The target was a topoisomerase from Oscillospiraceae.

Target sequence: MIDRRYNSGEQFVMYSKEEIEAARNTDMVRFLEQHEGFSFKSSDGWLICNEHDSLKINPDRYTWHWYSRNLFGKGAIDWLCKVNGYGFKDAVARLIMRGGEGI

Starting minibinder sequence: QKSIAELLKKEISARYIEAAINPDPGLSADETADNIKLKIDKLFLKEATKRGIDPSSEKFMNELTEVEDVIEEAEKEGEKLAKALQ

Computed backbone of the complex, before any changes:
Amino acid sequence: MIDRRYNSGEQFVMYSKEEIEAARNTDMVRFLEQHEGFSFKSSDGWLICNEHDSLKINPDRYTWHWYSRNLFGKGAIDWLCKVNGYGFKDAVARLIMRGGEGI
Amino acid sequence: QKSIAELLKKEISARYIEAAINPDPGLSADETADNIKLKIDKLFLKEATKRGIDPSSEKFMNELTEVEDVIEEAEKEGEKLAKALQ
């Protein structure tokens, strides 16, 4: 279904539904701890970043909002795209190539 | 008053359905879905601002969470439709 080995040297990769879903279900908190070096504290049902107190995460749904930077989204794919400037495919690749990491 | 997710639900669904029926041959399905999501995120922000919802508030985060959940479900339904049309 996906043929990563025969792409023409561009990042023209099609991921399966299962691979995209796995990337979307990445443990957001563990991802941010490992990827950004952030730490979090629980407050009133949210997680608040110790390093950036305007960054909040819903730990059940992985929606996140970084108020001081006017950035928001859901999950690690959105984070890589909006905060780190990844393209969608590169974000998915980053998350599935690092599978098992942070578990 | 309706949640922002309820307000936008039909438009969100319609965009993912349209993409499934009339795919852009220049974009992958993943890229198309991401583009739709980015458009809906802008509509969410516009409506939250219109309602005067404080961006730092719990209400903003709750409304955002509902919209993102609706987006996720609509994306899944659009993928099912696209597969059925193959």

All structures and binding outcomes here were predicted computationally, and none was measured experimentally.

The first variant, p.Lys37Arg, changed a lysine in binder helix 2 that formed a salt bridge with target Asp78 and lay near target Lys82. Predicted affinity was about the same, so the start remained the running best. Arginine rested against Asp78 and kept both the bridge and the like-charged neighbour, suggesting that either positive side chain could serve.

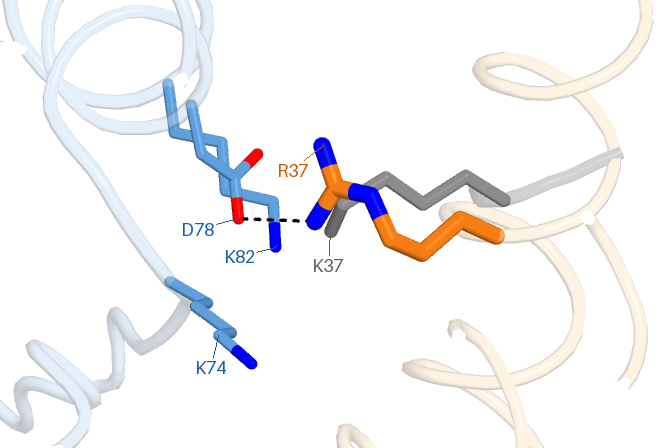
Binder p.Lys37Arg, with the old side chain gray, the new one orange, and target Lys74, Asp78 and Lys82 blue. Dashes in these pictures mark polar contacts in a single prediction; only those that persist from model to model count as bonds in the text.

In helix 3, p.Glu58Asp shortened an acid that lay against target Trp46. This variant was predicted to bind better and became the running best. Aspartate kept the packing, adding a hydrogen bond to Trp46 and a salt bridge with target Lys56. The shorter chain probably placed its carboxylate where both partners could reach it.

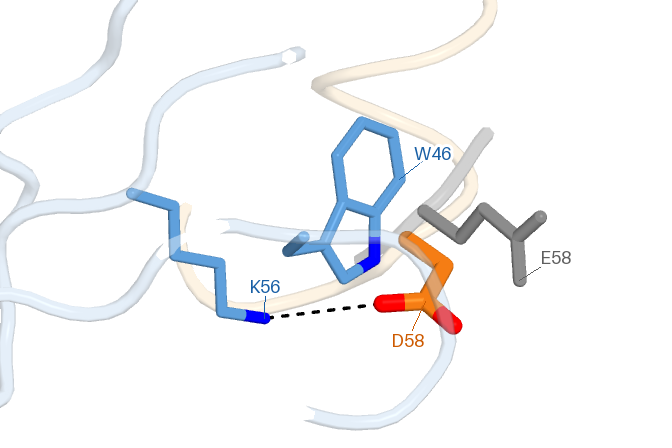
Binder p.Glu58Asp beside target Trp46 and Lys56.

The mutation p.Asp41Ile replaced a helix 2 aspartate that touched target Phe72, sat near target Asp78 and formed a salt bridge with target Lys82. Predicted affinity was far lower. The binder could not be placed reliably, so its new contacts were unknown, though losing the charge that paired with Lys82 was a plausible cause.

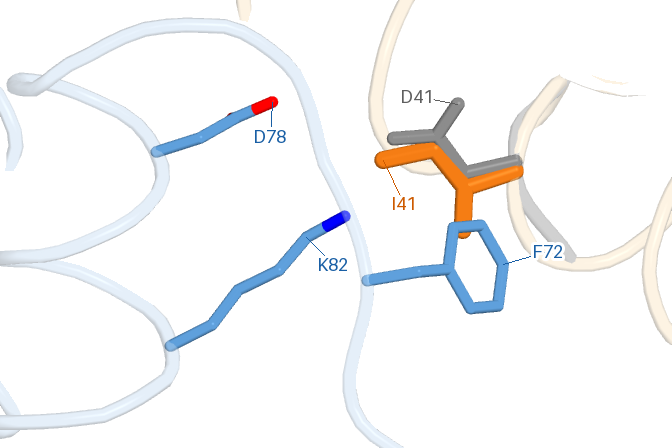
Binder p.Asp41Ile laid onto the earlier pose, with target Phe72, Asp78 and Lys82.

With p.Glu31Asp, a helix 2 acid that reached target Phe88 and Lys89 was shortened. The change was expected to hurt. Aspartate held no consistent contact with the target, although binder Asn62 now touched target Trp46. Glutamate's extra methylene seemed necessary to span the gap.

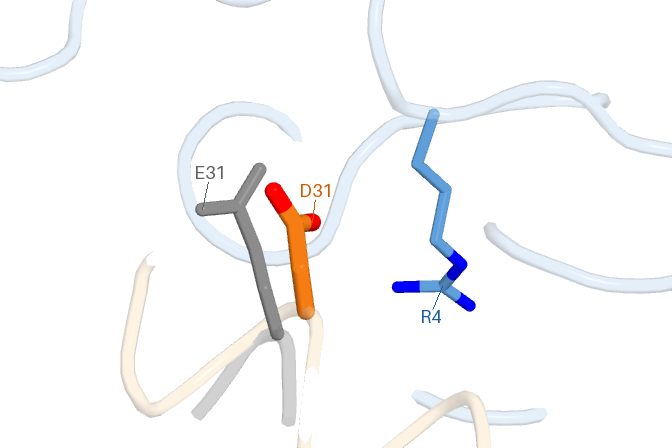
Binder p.Glu31Asp with target Arg4, the old binder laid onto the new pose.

Next came p.Thr65Tyr in helix 3, where threonine fitted against target Arg61 and Thr63 and hydrogen-bonded to the latter. The variant was predicted to bind far worse. No dependable arrangement of the complex emerged, and the aromatic ring may simply have been too large for this spot.

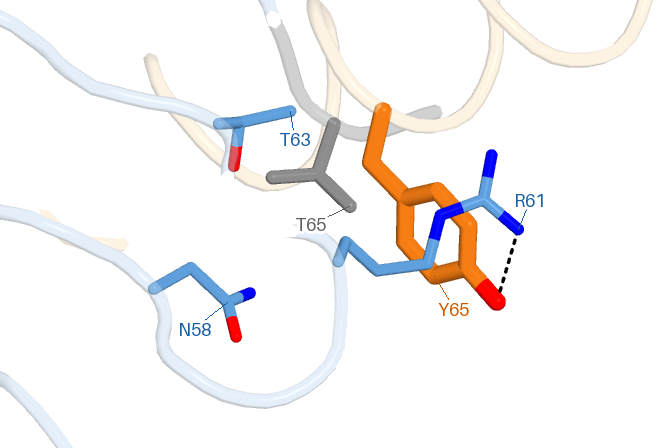
Binder p.Thr65Tyr near target Asn58, Arg61 and Thr63.

The mutation p.Met61His replaced a helix 3 methionine nestled among target Trp46, Lys56, Ile57, Trp64 and His65. Predicted affinity fell sharply. The binder's placement became uncertain, perhaps because a rigid, polar ring could not fill a space suited to a flexible, nonpolar chain.

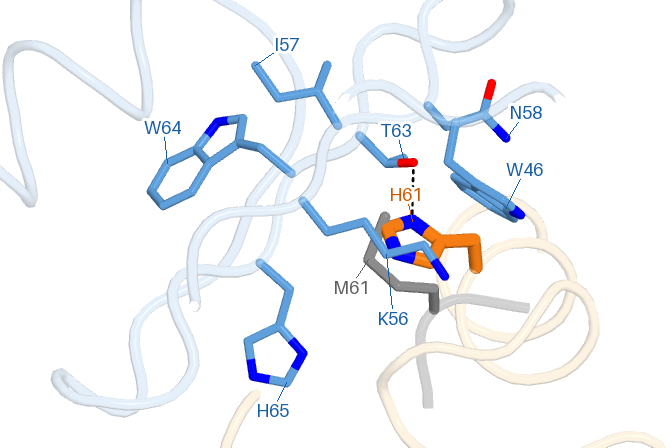
Binder p.Met61His among target Trp46, Lys56, Ile57, Trp64 and His65.

In p.Asp58Trp, a large aromatic took the place of the helix 3 aspartate that bonded to target Trp46 and Lys56. It was predicted to bind worse. Tryptophan lay against target Asp44, Gly45 and Trp46, while binder Met61 lost touch with target His65. The added packing apparently did not repay the lost hydrogen bond and salt bridge.

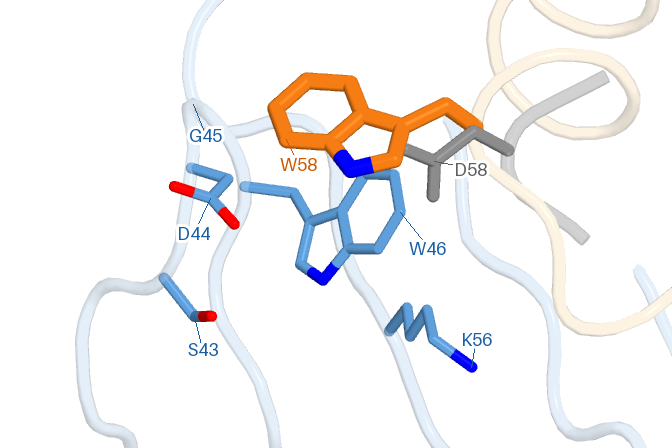
Binder p.Asp58Trp with target Asp44, Gly45, Trp46 and Lys56.

Back in helix 2, p.Asp34Ile replaced an aspartate that touched target Phe88 and sat near the like charge of target Asp78. Predicted affinity was lower. Isoleucine kept only the Phe88 contact. Removing a possible repulsion was not enough, perhaps because this site also favored a polar group.

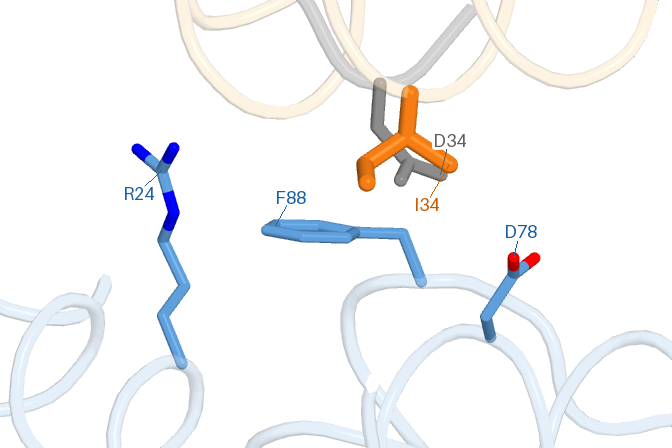
Binder p.Asp34Ile near target Arg24, Asp78 and Phe88.

The variant p.Asp41Phe put a ring where the helix 2 aspartate had met target Phe72 and paired with target Lys82. This was expected to hurt greatly. The binder adopted a different pose, with phenylalanine against target His65 and Phe72. As with isoleucine, the charge was gone, suggesting that the small acid helped hold the original arrangement.

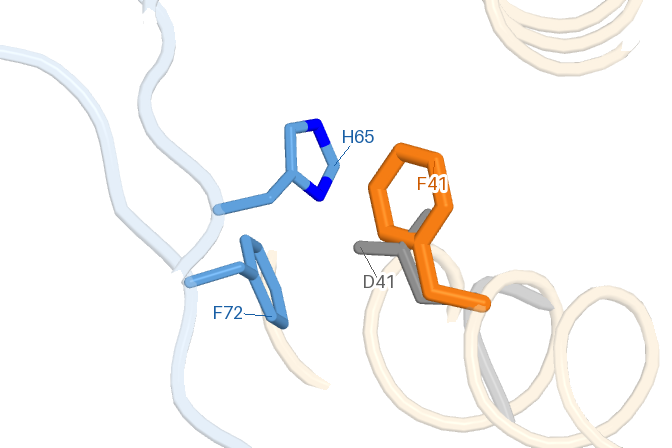
Binder p.Asp41Phe with target His65 and Phe72, the old binder laid onto the new pose.

In helix 3, p.Glu68Leu replaced a glutamate that rested on target Thr63 and Lys74. The variant was predicted to bind worse. Leucine touched target Phe72 and Gly73 instead, binder Leu64 reached target His65, and binder Asp34 left target Phe88. An acid may have suited the surroundings of Lys74 even without a salt bridge.

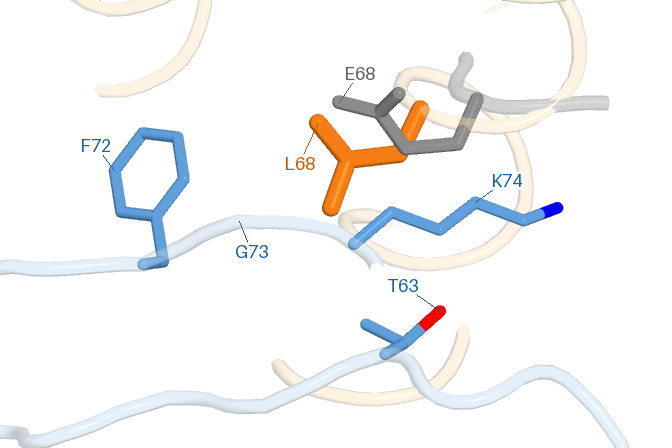
Binder p.Glu68Leu beside target Thr63, Phe72, Gly73 and Lys74.

The mutation p.Thr65Val put a methyl in place of the hydroxyl on the helix 3 threonine that hydrogen-bonded to target Thr63. Predicted affinity dropped. Valine still packed against target Arg61 and Thr63 but made no hydrogen bond. Because the two side chains were so alike in shape, that bond was the likely difference.

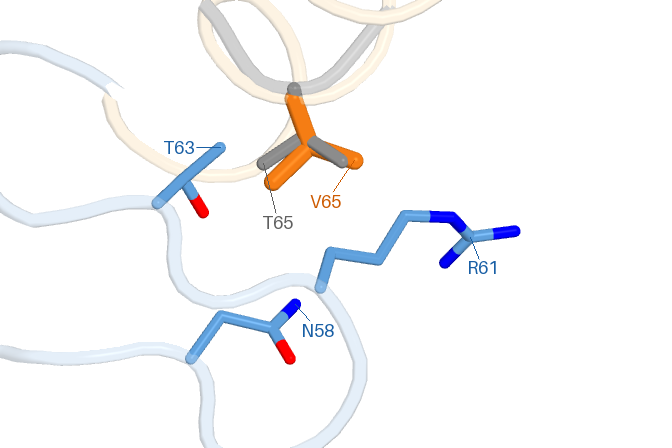
Binder p.Thr65Val with target Asn58, Arg61 and Thr63.

With p.Lys37Leu, the helix 2 lysine that paired with target Asp78 became nonpolar. The mutation was expected to hurt. Leucine only grazed Asp78, and losing the salt bridge probably outweighed any relief from the nearby charge of target Lys82.

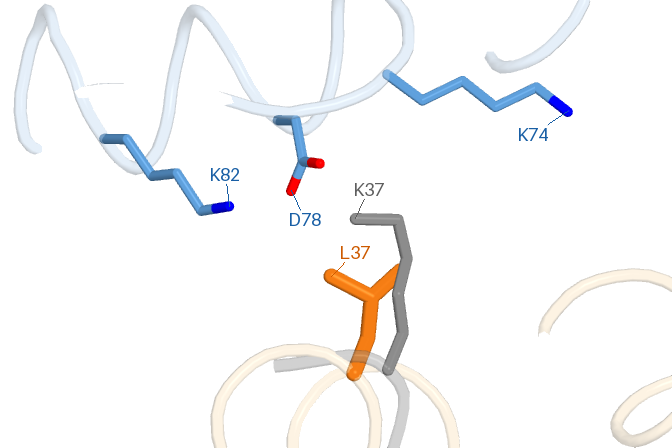
Binder p.Lys37Leu near target Lys74, Asp78 and Lys82.

At the same position, p.Lys37His exchanged the partner of target Asp78 for an imidazole ring. Predicted affinity was lower than for the running best. Histidine scarcely reached Asp78. Being shorter and mostly neutral, it presumably could not supply the charge pairing that lysine and arginine shared.

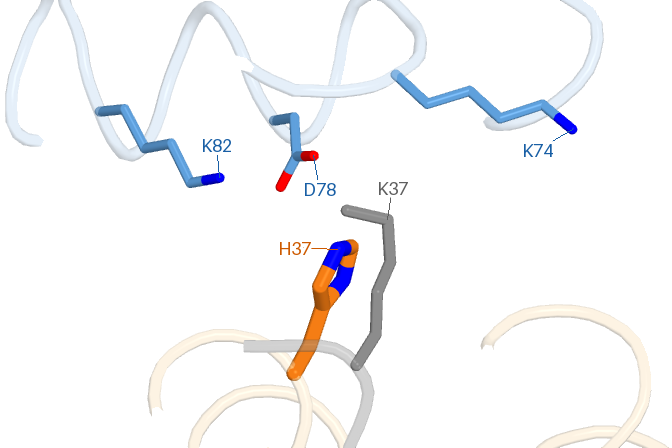
Binder p.Lys37His with target Lys74, Asp78 and Lys82.

The variant p.Asp30Trp replaced a helix 2 aspartate that formed salt bridges with target Lys17 and Arg24 and touched target Ile20 and Phe88. Predicted binding was essentially unchanged, and the mutation was not kept. Tryptophan lay against those same residues, and binder Met61 reached target Asn58. Broader packing seemed to offset the lost bridges.

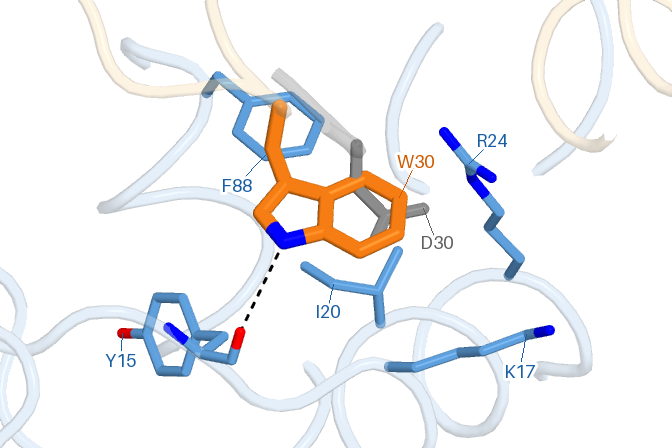
Binder p.Asp30Trp among target Lys17, Ile20, Arg24 and Phe88.

In p.Asp41Tyr, a phenol replaced the helix 2 acid that touched target Phe72 and bridged to target Lys82. It was predicted to bind far worse. No trustworthy pose was found. Every replacement here had added bulk and removed the charge, so the two possible causes could not be separated.

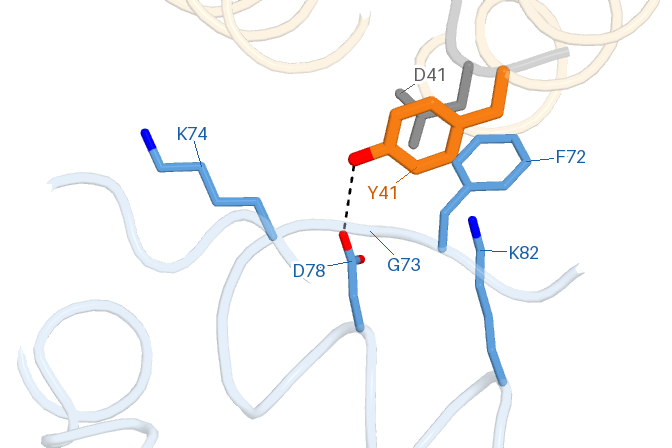
Binder p.Asp41Tyr near target Phe72, Asp78 and Lys82.

The mutation p.Thr65Asn placed an amide where the helix 3 threonine had packed against target Arg61 and Thr63 and bonded to Thr63. It was expected to hurt. Asparagine kept a hydrogen bond to Thr63 but lost the packing, and binder Met61 parted from target Ile57. Taken with valine, this suggested that the site needed both the bond and a snug fit.

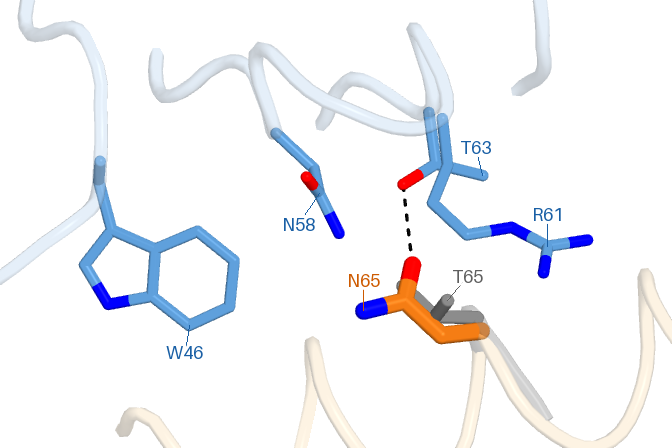
Binder p.Thr65Asn beside target Trp46, Asn58, Arg61 and Thr63.

Also in helix 3, p.Phe60Trp enlarged a ring that lay against target His65 and Phe72. Predicted affinity was far higher, and the mutation joined p.Glu58Asp in the running best. Tryptophan touched the same residues, so the contacts alone did not explain the gain. Its broader ring may have covered them more fully.

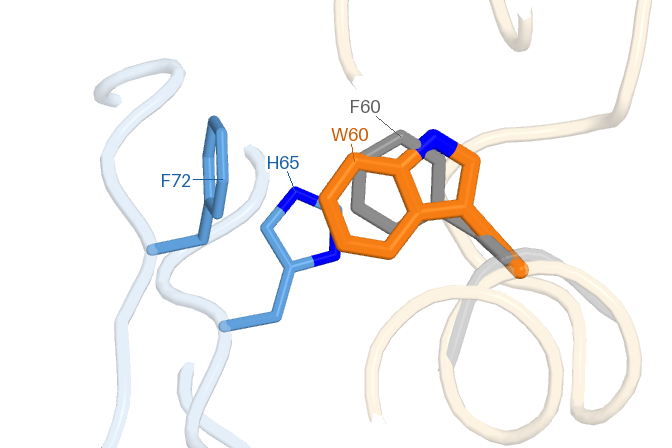
Binder p.Phe60Trp with target His65 and Phe72.

The variant p.Glu68Arg reversed the charge of the helix 3 glutamate resting on target Thr63 and Lys74. It was predicted to bind much worse. The pose shifted, leaving arginine against target Phe72 and near the positive target Lys82. Binder Asp30 lost its bridge to target Lys17, and binder Met61 left target Ile57. A positive charge probably fitted poorly near these target lysines.

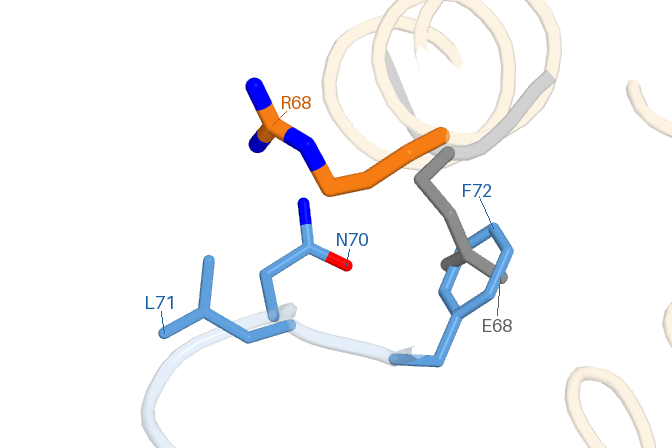
Binder p.Glu68Arg with target Asn70, Leu71 and Phe72, the old binder laid onto the new pose.

In helix 2, p.Asp34Tyr replaced the aspartate that touched target Phe88 and lay near target Asp78. The mutation was expected to help and was carried forward. Tyrosine hydrogen-bonded to Asp78 and packed against target Asp78, Cys81 and Phe88, while binder Glu31 picked up contact with target Lys89. Unlike isoleucine, it offered both wider packing and a donor for the target's acid, which likely explained the difference.

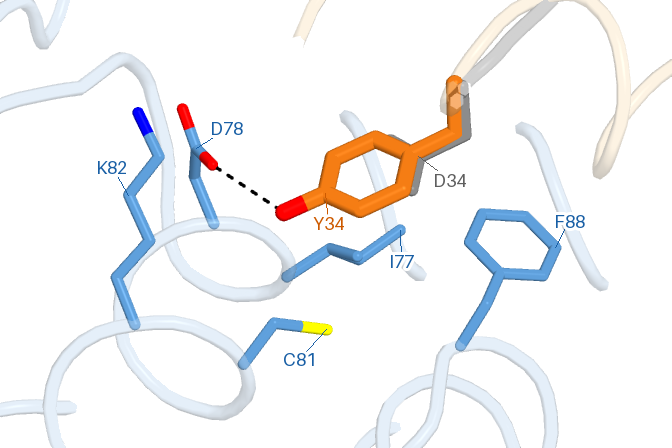
Binder p.Asp34Tyr among target Asp78, Cys81 and Phe88.

The best design overall carried p.Asp34Tyr + p.Glu58Asp + p.Phe60Trp and was predicted to bind far better than the start, with a confidently modelled interface.

Final sequence: QKSIAELLKKEISARYIEAAINPDPGLSADETAYNIKLKIDKLFLKEATKRGIDPSSDKWMNELTEVEDVIEEAEKEGEKLAKALQ

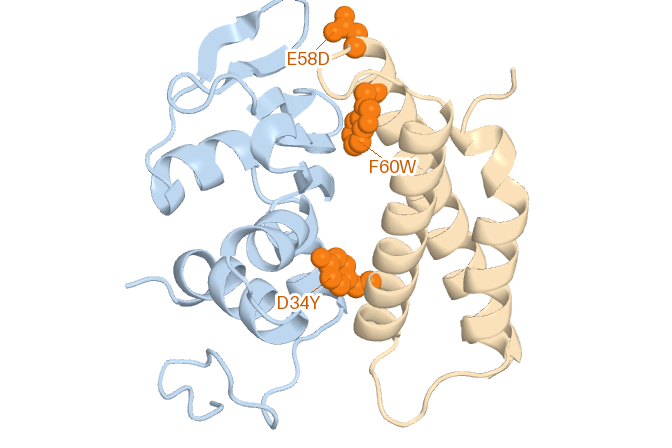
The final complex, with the target pale blue, the binder pale orange and the mutated side chains as orange spheres.

The predictions favored an interface carried by binder helices 2 and 3. In helix 2, they preferred a glutamate at 31 long enough to reach target Phe88 and Lys89, tyrosine at 34 and a long positive side chain at 37 for target Asp78, and aspartate at 41 for target Lys82. Position 30 accepted either aspartate or tryptophan.

In helix 3, they favored a short acid at 58 for target Trp46 and Lys56, a broad aromatic at 60 over target His65 and Phe72, flexible methionine at 61, threonine at 65 to both fit and bond to target Thr63, and glutamate at 68 beside target Lys74. They argued most strongly against bulky uncharged residues at 41, histidine at 61, tyrosine at 65 and arginine at 68. More generally, every swap of a polar or charged interface residue for a purely aliphatic one lowered predicted affinity.